# Mutational Analysis of a Minibinder Against an SH3 Domain-Containing Protein from *Moraxella cuniculi*

## The starting design and how it sits

The target is an SH3 domain-containing protein from *Moraxella cuniculi*; the sequence used may be one domain of it. Every structure and binding outcome described here comes from a prediction model, and none is a laboratory measurement.

Target sequence: MKIIKPLILGSVLTLSSGIASQVNAGTGGWCTVVNARTPLNIRIAPGAENPIIGTLKNGSPVTQDYITYYDSKGRTWKYISQPSSSIEGYVRAKYLKCKD

Starting binder sequence: SEARRRLEAFLEEGDRLLARAGSFPSPRALFEEVKRLLGEAEPAMSPRDRLHAAGTVRYLENNPEFAYDMFDPFLRYLRRRLAQ

The two are predicted to dock like this:
């Protein structure tokens, strides 16, 4: 039920030519933090101006919601969660390597 | 407590809003309703939760197409907070 979002009004699903069944079309929600020379900041919303609410060590496993958020400077962000904890929030997408 | 009851009511209203999200004429219209609900619940929130709500609203002001996708996780976050 929740995997079927309103295609017409609910989100920017039309970027992929209206392919509505993409909710599970991508492989895995799993990603790994990569190239984080210092712990990766987790923020309350997309954008470096937003408060940091936690960090992730390089190599940490996380899950994503398959949505890419853009901040005001055109940088990409992902909403992630860590299954083994209550940690979740927004991180720069460039620091994630996802299974597609 | 009264604050907790207000927030529990907000969570139920939020779920109902998202369930009918497809009936809104535009993403902007959905966002405006999300913003209204958050504003009504704000006095019952902790300062930390208010910061989270404010960040969500700030982003959605310029990116309303994500109103559903960002409000849903906020509701989960707040539920987790209330369960403690």
């Amino acid at each position: 039920m929740k995997i079927i979002k309103p295609l017409i009004l609910g989100s920017v699903l039309t970027l992929s030519s209206g392919i509505a069944s993409q909710v599970n079309a991508g492989t895995g929600g799993w990603c790994t933090v990569v190239n984080a020379r210092t712990p990766l900041n987790i923020r309350i919303a997309p954008g470096a101006e937003n408060p940091i609410i936690g960090t992730l060590k390089n190599g940490s496993p996380v899950t994503q919601d398959y949505i890419t958020y853009y901040d005001s400077k055109g940088r990409t962000w992902k909403y992630i969660s860590q299954p083994s904890s209550s940690i979740e929030g927004y991180v720069r997408a460039k620091y994630l390597k996802c299974k597609d | 407590s009264e604050a907790r009851r207000r927030l529990e009511a907000f969570l139920e209203e939020g779920d109902r809003l998202l369930a009918r999200a497809g009936s809104f004429p535009s993403p902007r219209a959905l966002f405006e309703e999300v913003k209204r609900l958050l504003g009504e619940a704000e006095p019952a929130m902790s300062p930390r939760d208010r910061l989270h709500a404010a960040g969500t609203v700030r982003y959605l002001e310029n990116n309303p197409e994500f109103a559903y996708d960002m409000f849903d996780p906020f509701l989960r976050y707040l539920r987790r907070r209330l369960a403690q």

The starting design is an 84-residue minibinder that meets the target mainly through helix 3, helix 4 and the loop between them. On helix 3, binder Y59 packs against target P46, Y69 and Y70 and H-bonds to the backbone of Y70, while R58 H-bonds to target N50. In the loop, F66 lies against target I67 and Y69. Along helix 4, D69 packs on target I67, M70 on Y69 and Y90, and P73 on Y79, and R80 forms a salt bridge with E88. The target therefore offers a largely aromatic surface with polar and charged residues around it.

Each mutant below is built on the working design, the best version reached so far.

## F24L and L51I

This mutant is much less likely to bind than the working design, by the model, and no reliable binding pose is found. Binder F24 is in a loop and has no steady contact with the target; L51, on helix 3, only grazes target I44. Both mutations keep the side chains nonpolar, and the contacts do not explain so large a loss. The working design is unchanged.

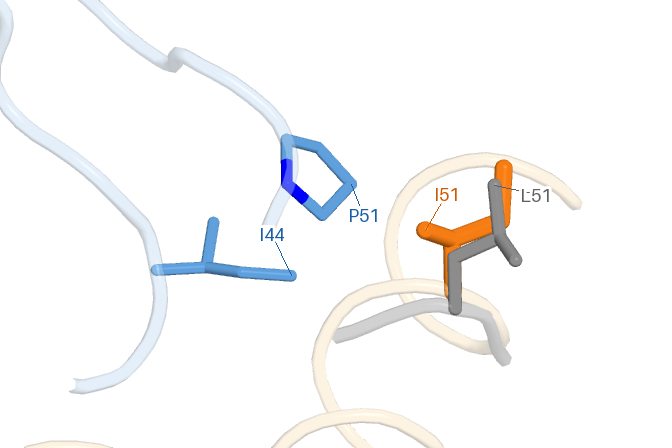
Close-up of L51I, with the old side chain in gray, the new one in orange, and target residues I44 and P51 in blue. The close-ups each come from a single predicted structure, whose polar contacts are dashed; the text goes by what most predictions agree on, which may be fewer bonds.

## L51G and M70E

A large predicted loss follows, again without a trustworthy pose. L51G removes a side chain that makes only slight contact with target I44. M70E alters a helix 4 residue that packs on target Y69 and Y90, and a negative charge is probably a poor substitute for a nonpolar side chain against those rings. The pair is tested together, so the blame cannot be assigned, and neither mutation is kept.

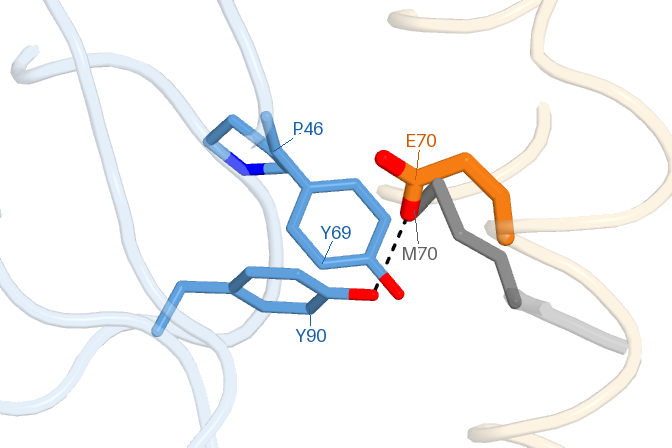
Close-up of M70E, with target residues P46, Y69 and Y90.

## A21Y and Y59F

The model rates this mutant far less likely to bind and cannot place it with confidence. A21, on helix 1, has no steady target contact. Y59 has several: it packs on target P46, Y69 and Y70 and H-bonds to the backbone of Y70. Phenylalanine keeps the ring but lacks the hydroxyl, so losing that H-bond may contribute, though A21Y could matter too. The working design stays as it is.

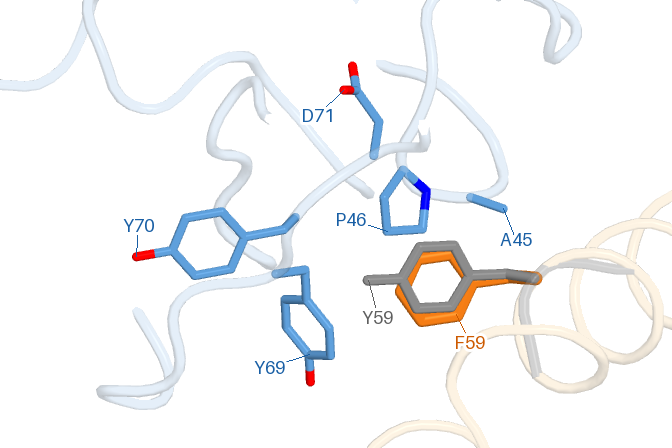
Close-up of Y59F, laid onto the earlier design's pose, with target residues A45, P46, Y69, Y70 and D71.

## E65D and F66H

Here too the predicted loss is large, and the pose is lost. E65, in the loop before helix 4, does not hold onto the target, and aspartate preserves its charge. Its neighbor F66 packs on target I67 and Y69; histidine is also aromatic, but smaller and more polar. The contacts leave open which change does the harm. Both mutations are dropped.

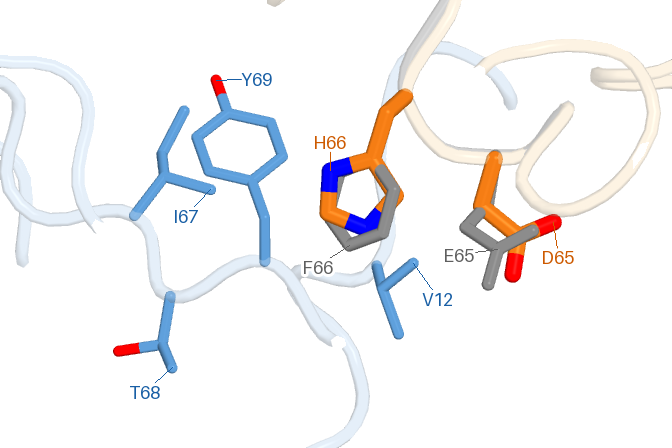
Close-up of F66H and E65D, laid onto the earlier design's pose, with target residues V12, I67, T68 and Y69.

## F66S and M70H

By the model, this mutant is much less likely to bind, with no dependable pose. Two packing residues change at once: F66, against target I67 and Y69, and M70, against target Y69 and Y90. Serine is small and has no ring, so it probably cannot replace the packing of phenylalanine. The share due to M70H remains unknown, and the working design carries on without either mutation.

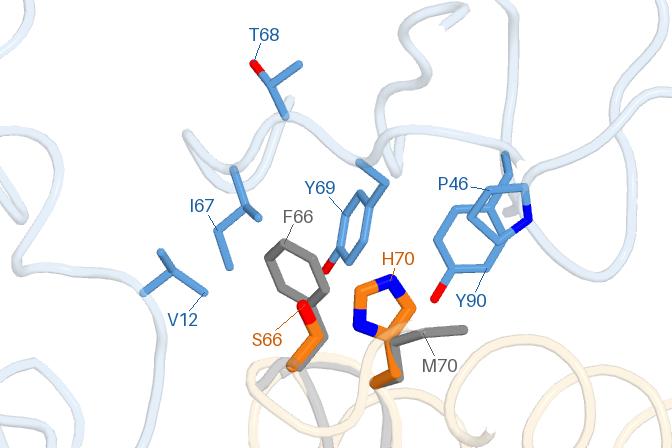
Close-up of M70H and F66S, laid onto the earlier design's pose, with target residues V12, P46, I67, T68, Y69 and Y90.

## E65V and F66Y

The result is a plain predicted loss, and once more the binder has no settled position. F66Y retains the aromatic ring that meets target I67 and Y69 but adds a hydroxyl; E65V replaces a charged side chain with a nonpolar one at a site without steady target contact. Nothing in the contacts separates the two effects. The working design holds.

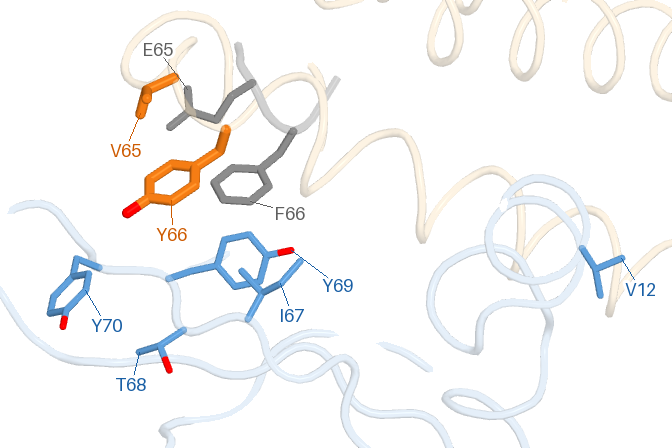
Close-up of F66Y and E65V, with target residues V12, I67, T68, Y69 and Y70.

## F66Y and M70W

Pairing the same tyrosine with a mutation on helix 4 gives a large predicted loss and no convincing pose. M70 is a slender, flexible side chain on target Y69 and Y90. Tryptophan is nonpolar enough for such a surface, but its bulk may not fit where methionine sits. F66Y is present as well, so this remains a suggestion, and neither mutation is carried forward.

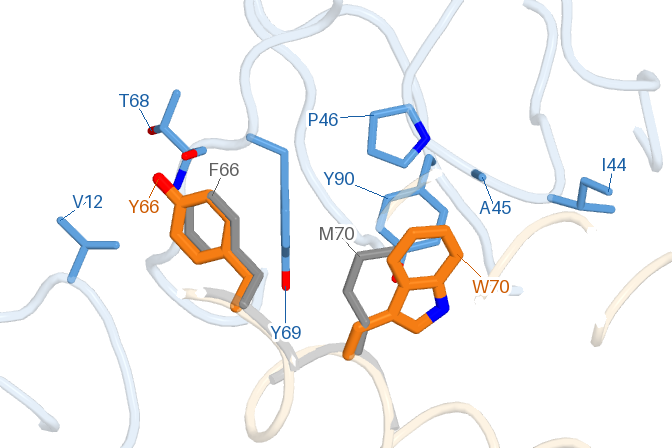
Close-up of M70W and F66Y, laid onto the earlier design's pose, with target residues V12, I44, A45, P46, T68, Y69 and Y90.

## P25S and R58V

This mutant is less likely to bind, by the model, and its pose is uncertain. P25 lies in a loop away from any steady target contact. R58, on helix 3, H-bonds to target N50, and valine's side chain cannot form an H-bond, which may account for part of the loss. P25S is not ruled out as a cause. Both positions keep their original residues.

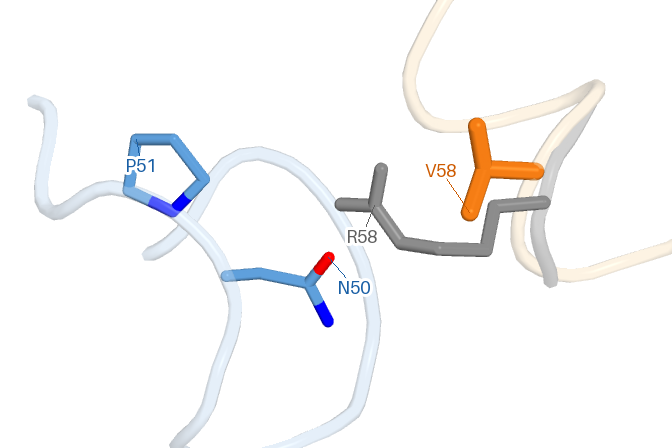
Close-up of R58V, with target residues N50 and P51.

## P27A and E65A

The model predicts a large loss and gives no firm pose, although neither original residue has a steady target contact. P27 is on helix 2 and E65 is in the loop before helix 4. Lost contacts therefore cannot explain the result; an effect on the binder's own shape is possible, but nothing in the contacts confirms it. The working design is retained.

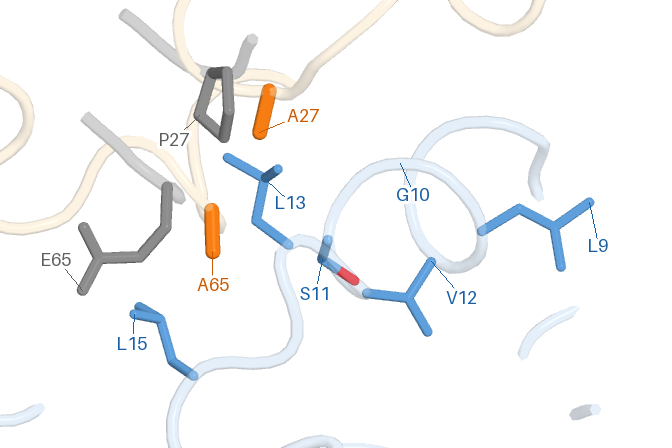
Close-up of E65A and P27A, with target residues L9, G10, S11, V12, L13 and L15.

## E65Q and P73H

A large predicted gain makes this mutant the new working design, carrying both mutations. Q65, like E65, has no steady target contact. At position 73 on helix 4, proline packs only on target Y79; histidine packs on Y69 and Y79 and H-bonds to D65 and Y90. A polar, aromatic side chain plausibly suits this mix of rings and H-bonding groups better than proline.

The pose also shifts. Binder H52 now packs on target I44, R76 forms a salt bridge with E88, and R80 packs on S86. The gain belongs to the pair, since neither mutation is tested alone.

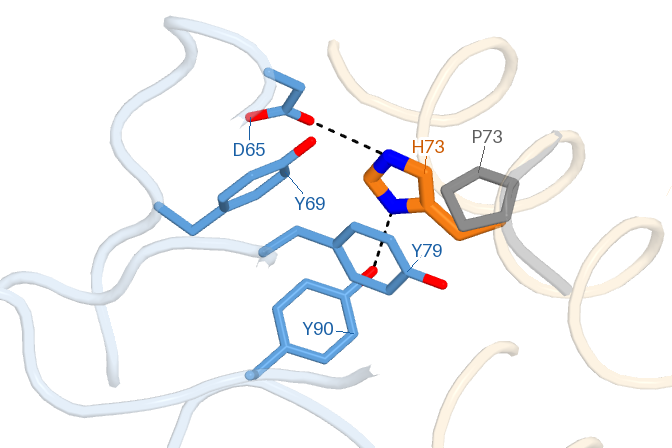
Close-up of P73H, with the old binder laid onto the new pose and target residues D65, Y69, Y79 and Y90.

## G55A and F66H

With E65Q and P73H in place, these two mutations bring another large predicted gain and join the working design. On helix 3, G55 only brushes target I44 and A45, whereas A55 packs on I44; the added methyl group probably supplies that nonpolar contact. In the loop, H66 keeps the packing on target Y69 but gives up I67.

In the shifted pose, H52 H-bonds to the backbone of target I44 and Y59 packs on Y70. F66H accompanies a loss in the original background and a gain here, so its value appears to depend on its surroundings or its partner mutation.

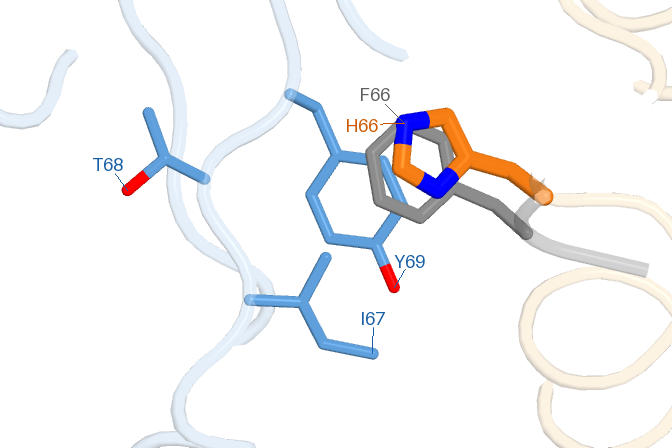
Close-up of F66H, with target residues I67, T68 and Y69.

## R48K and R80H

The model sees no real difference from the working design, which stays in place. R48K keeps a positive charge at a helix 3 site without steady target contact. R80H, near the end of helix 4, gives up the salt bridge with target E88 but still packs on S86. R76 also pairs with E88 in the working design, and may cover for the missing bridge. The H-bond from H52 to the backbone of target I44 disappears as the pose shifts.

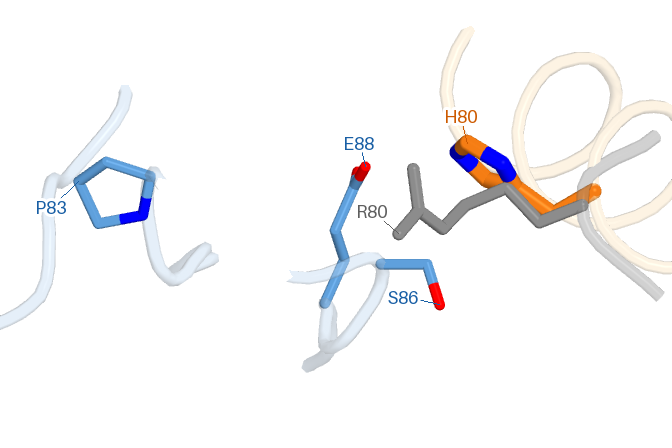
Close-up of R80H, with target residues P83, S86 and E88.

## D69E and H73K

Predicted binding is about level with the working design, so neither mutation is adopted. E69 keeps both the negative charge of D69 and the packing on target I67. K73 trades histidine's H-bonds to target D65 and Y90 for a salt bridge with D65 and an H-bond to Y69, while still packing on Y79. The new charge pairing may offset what is lost, including the H52 H-bond to I44 and R80's packing on S86.

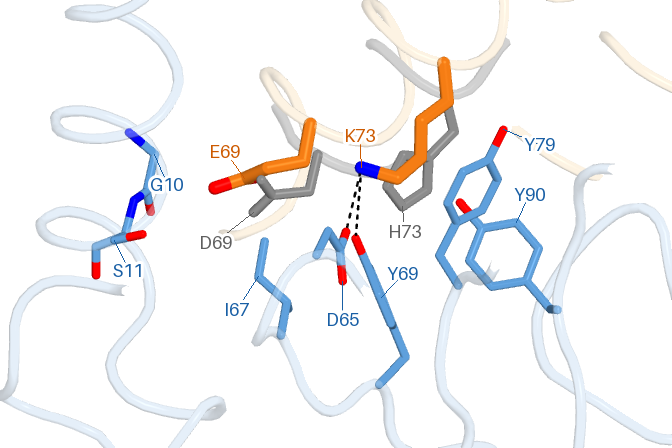
Close-up of H73K and D69E, with target residues G10, S11, D65, I67, Y69, Y79 and Y90.

## H52D and R80W

This combination is far less likely to bind, by the model, and the pose falls apart. H52 packs on target I44 and H-bonds to its backbone; R80 packs on S86 and E88 and forms a salt bridge with E88. Because R80H also loses that bridge at no clear predicted cost, its absence alone is an unlikely explanation. The negative charge at 52 or the bulk at 80 may be to blame, but the pair does not say which. Both are rejected.

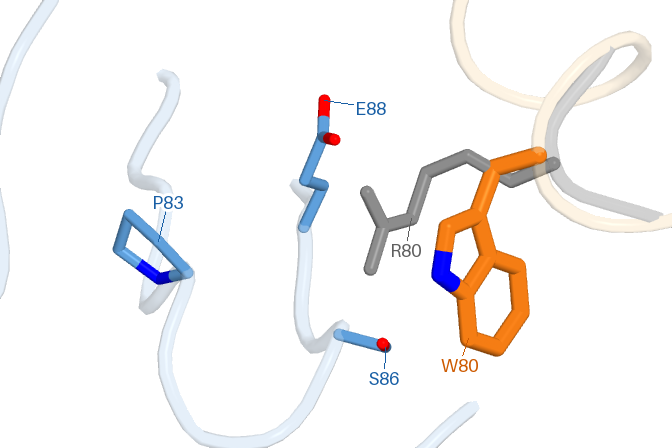
Close-up of R80W, laid onto the earlier design's pose, with target residues P83, S86 and E88.

## A55E and D69I

A large predicted loss appears even though the key contacts survive. E55 still packs on target I44, I69 still packs on I67, and binder R58 gains a salt bridge with target E49. The listed contacts therefore do not explain the result. One possibility is that a charged side chain is ill suited to nonpolar I44, but D69I changes at the same time. The working design is kept.

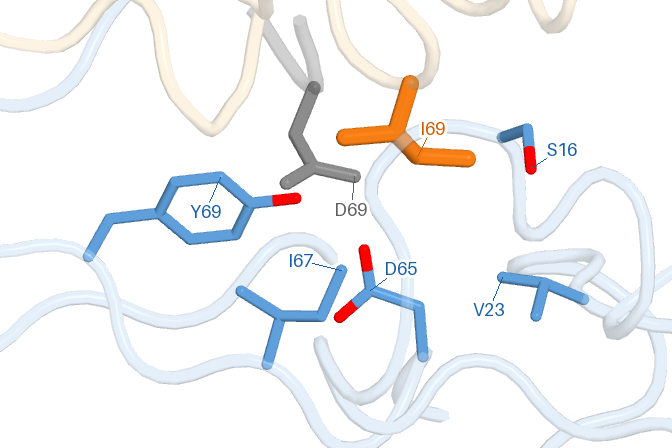
Close-up of D69I, with target residues S16, V23, D65, I67 and Y69.

## A55V and R80I

The outcome is essentially even with the working design, and the mutations are not carried forward. V55 is larger than A55 and packs on target N50 and P51 as well as I44. I80 still packs on S86 but cannot form a salt bridge with E88. Y59 loses its packing on target Y69 and Y70, and H52 loses its H-bond to I44, so the gains and losses may roughly cancel.

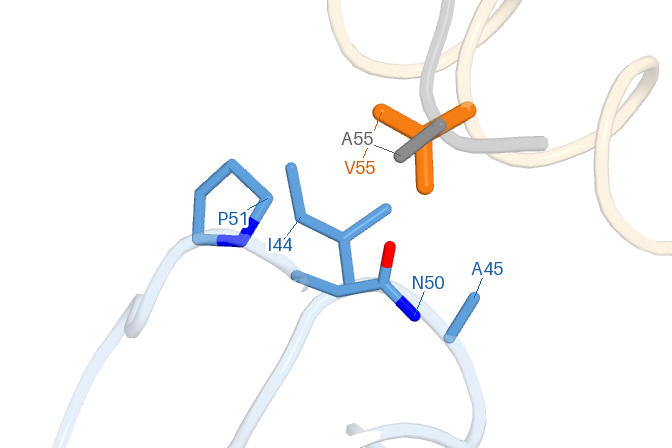
Close-up of A55V, with target residues I44, A45, N50 and P51.

## G22A and Y68E

No meaningful change in binding is predicted, and the working design stands. G22A is on helix 1, away from steady target contact. At the start of helix 4, Y68 only skims target S16 and S17, and E68 only skims K2. With so little contact before or after, a neutral result is unsurprising. The H52 H-bond to the backbone of target I44 is lost here too.

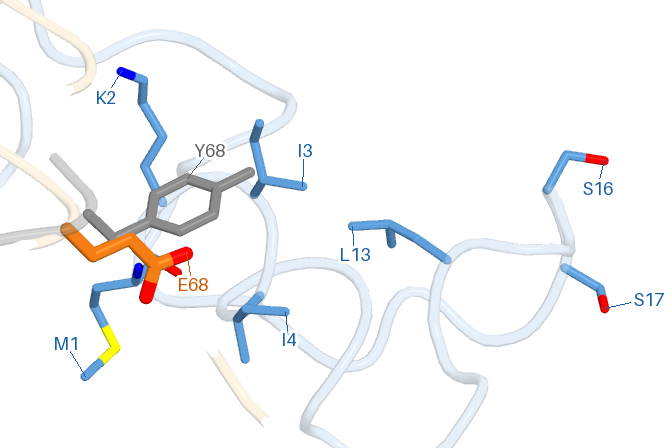
Close-up of Y68E, with target residues M1, K2, I3, I4, L13, S16 and S17.

## L11V and D69H

This mutant performs much like the working design in the model and does not replace it. L11V is a small nonpolar change on helix 1, where there is no steady target contact. H69 still packs on target I67, as D69 does, which may be why the change is tolerated. In the shifted pose H66 also packs on I67, while H52 again loses its H-bond to I44.

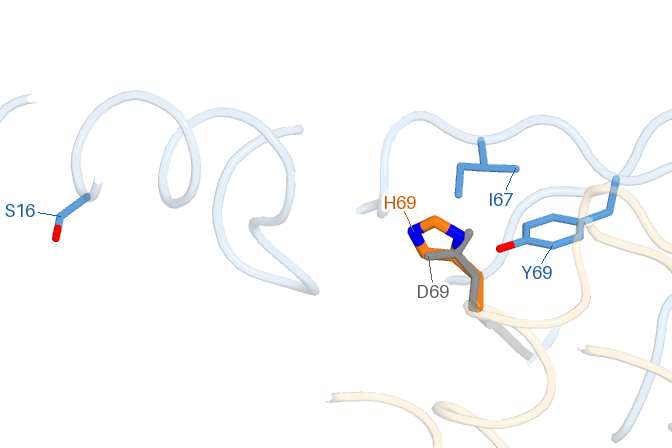
Close-up of D69H, with target residues S16, I67 and Y69.

## T56V and L78I

A plain predicted gain makes this mutant the new working design, with both mutations kept. On helix 3, T56 has no steady target contact, and V56 only grazes target I44. I78, like L78 before it, has none.

The clearer differences lie elsewhere: H52 packs on target P51, M70 on A45, and Y77 on I44, while A55 loses its packing on I44 and H52 its H-bond there. This wider nonpolar contact may underlie the gain, but the contacts do not show how the two mutations produce it.

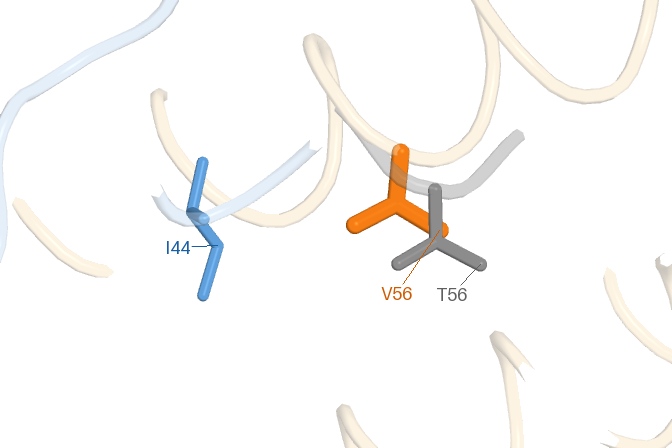
Close-up of T56V, with target residue I44.

## The final design

The last working design is the best overall, with a large predicted gain over the starting design and a confidently modelled interface. It carries G55A, T56V, E65Q, F66H, P73H and L78I.

Final binder sequence: SEARRRLEAFLEEGDRLLARAGSFPSPRALFEEVKRLLGEAEPAMSPRDRLHAAAVVRYLENNPQHAYDMFDHFLRYIRRRLAQ

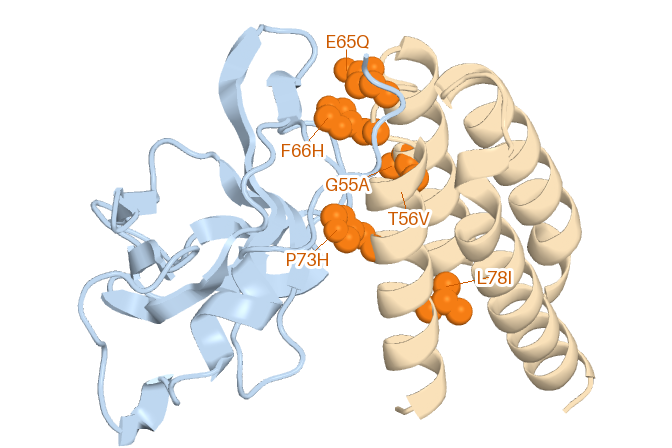
The whole final complex, with the target in pale blue, the binder in pale orange, and the side chains that differ from the start as orange spheres.

## What this target wants from a binder

The predictions favor a binder that covers the target's aromatic patch, Y69, Y70, Y79 and Y90, with helix 3, helix 4 and the loop between them. Position 59 favors tyrosine, which can pack on the patch and H-bond to the backbone of Y70. Position 70 favors a flexible nonpolar side chain: methionine reaches A45, P46, Y69 and Y90 in the final design, and glutamate, histidine and tryptophan all accompany large losses, though always beside a second mutation.

Position 73 favors a polar side chain that can also pack on Y79. Histidine arrives with a large gain, and lysine does about as well. Position 66 is less settled: histidine works only in the later background, while serine and tyrosine appear only in mutants that fare worse.

Near I44, small nonpolar side chains at 55 are accepted, whereas glutamate there coincides with a large loss. At 69, aspartate, glutamate and histidine all keep contact with I67; isoleucine does too, yet its mutant fares far worse for reasons left unresolved.

Positive charge at 76 and 80 suits target E88, although 80 tolerates histidine or isoleucine. The H52 H-bond to I44 looks dispensable, since the final design lacks it. What the predictions advise against is negative charge or excess bulk at position 70, where the binder meets the aromatic patch, and the assumption that residues without target contact can be changed freely.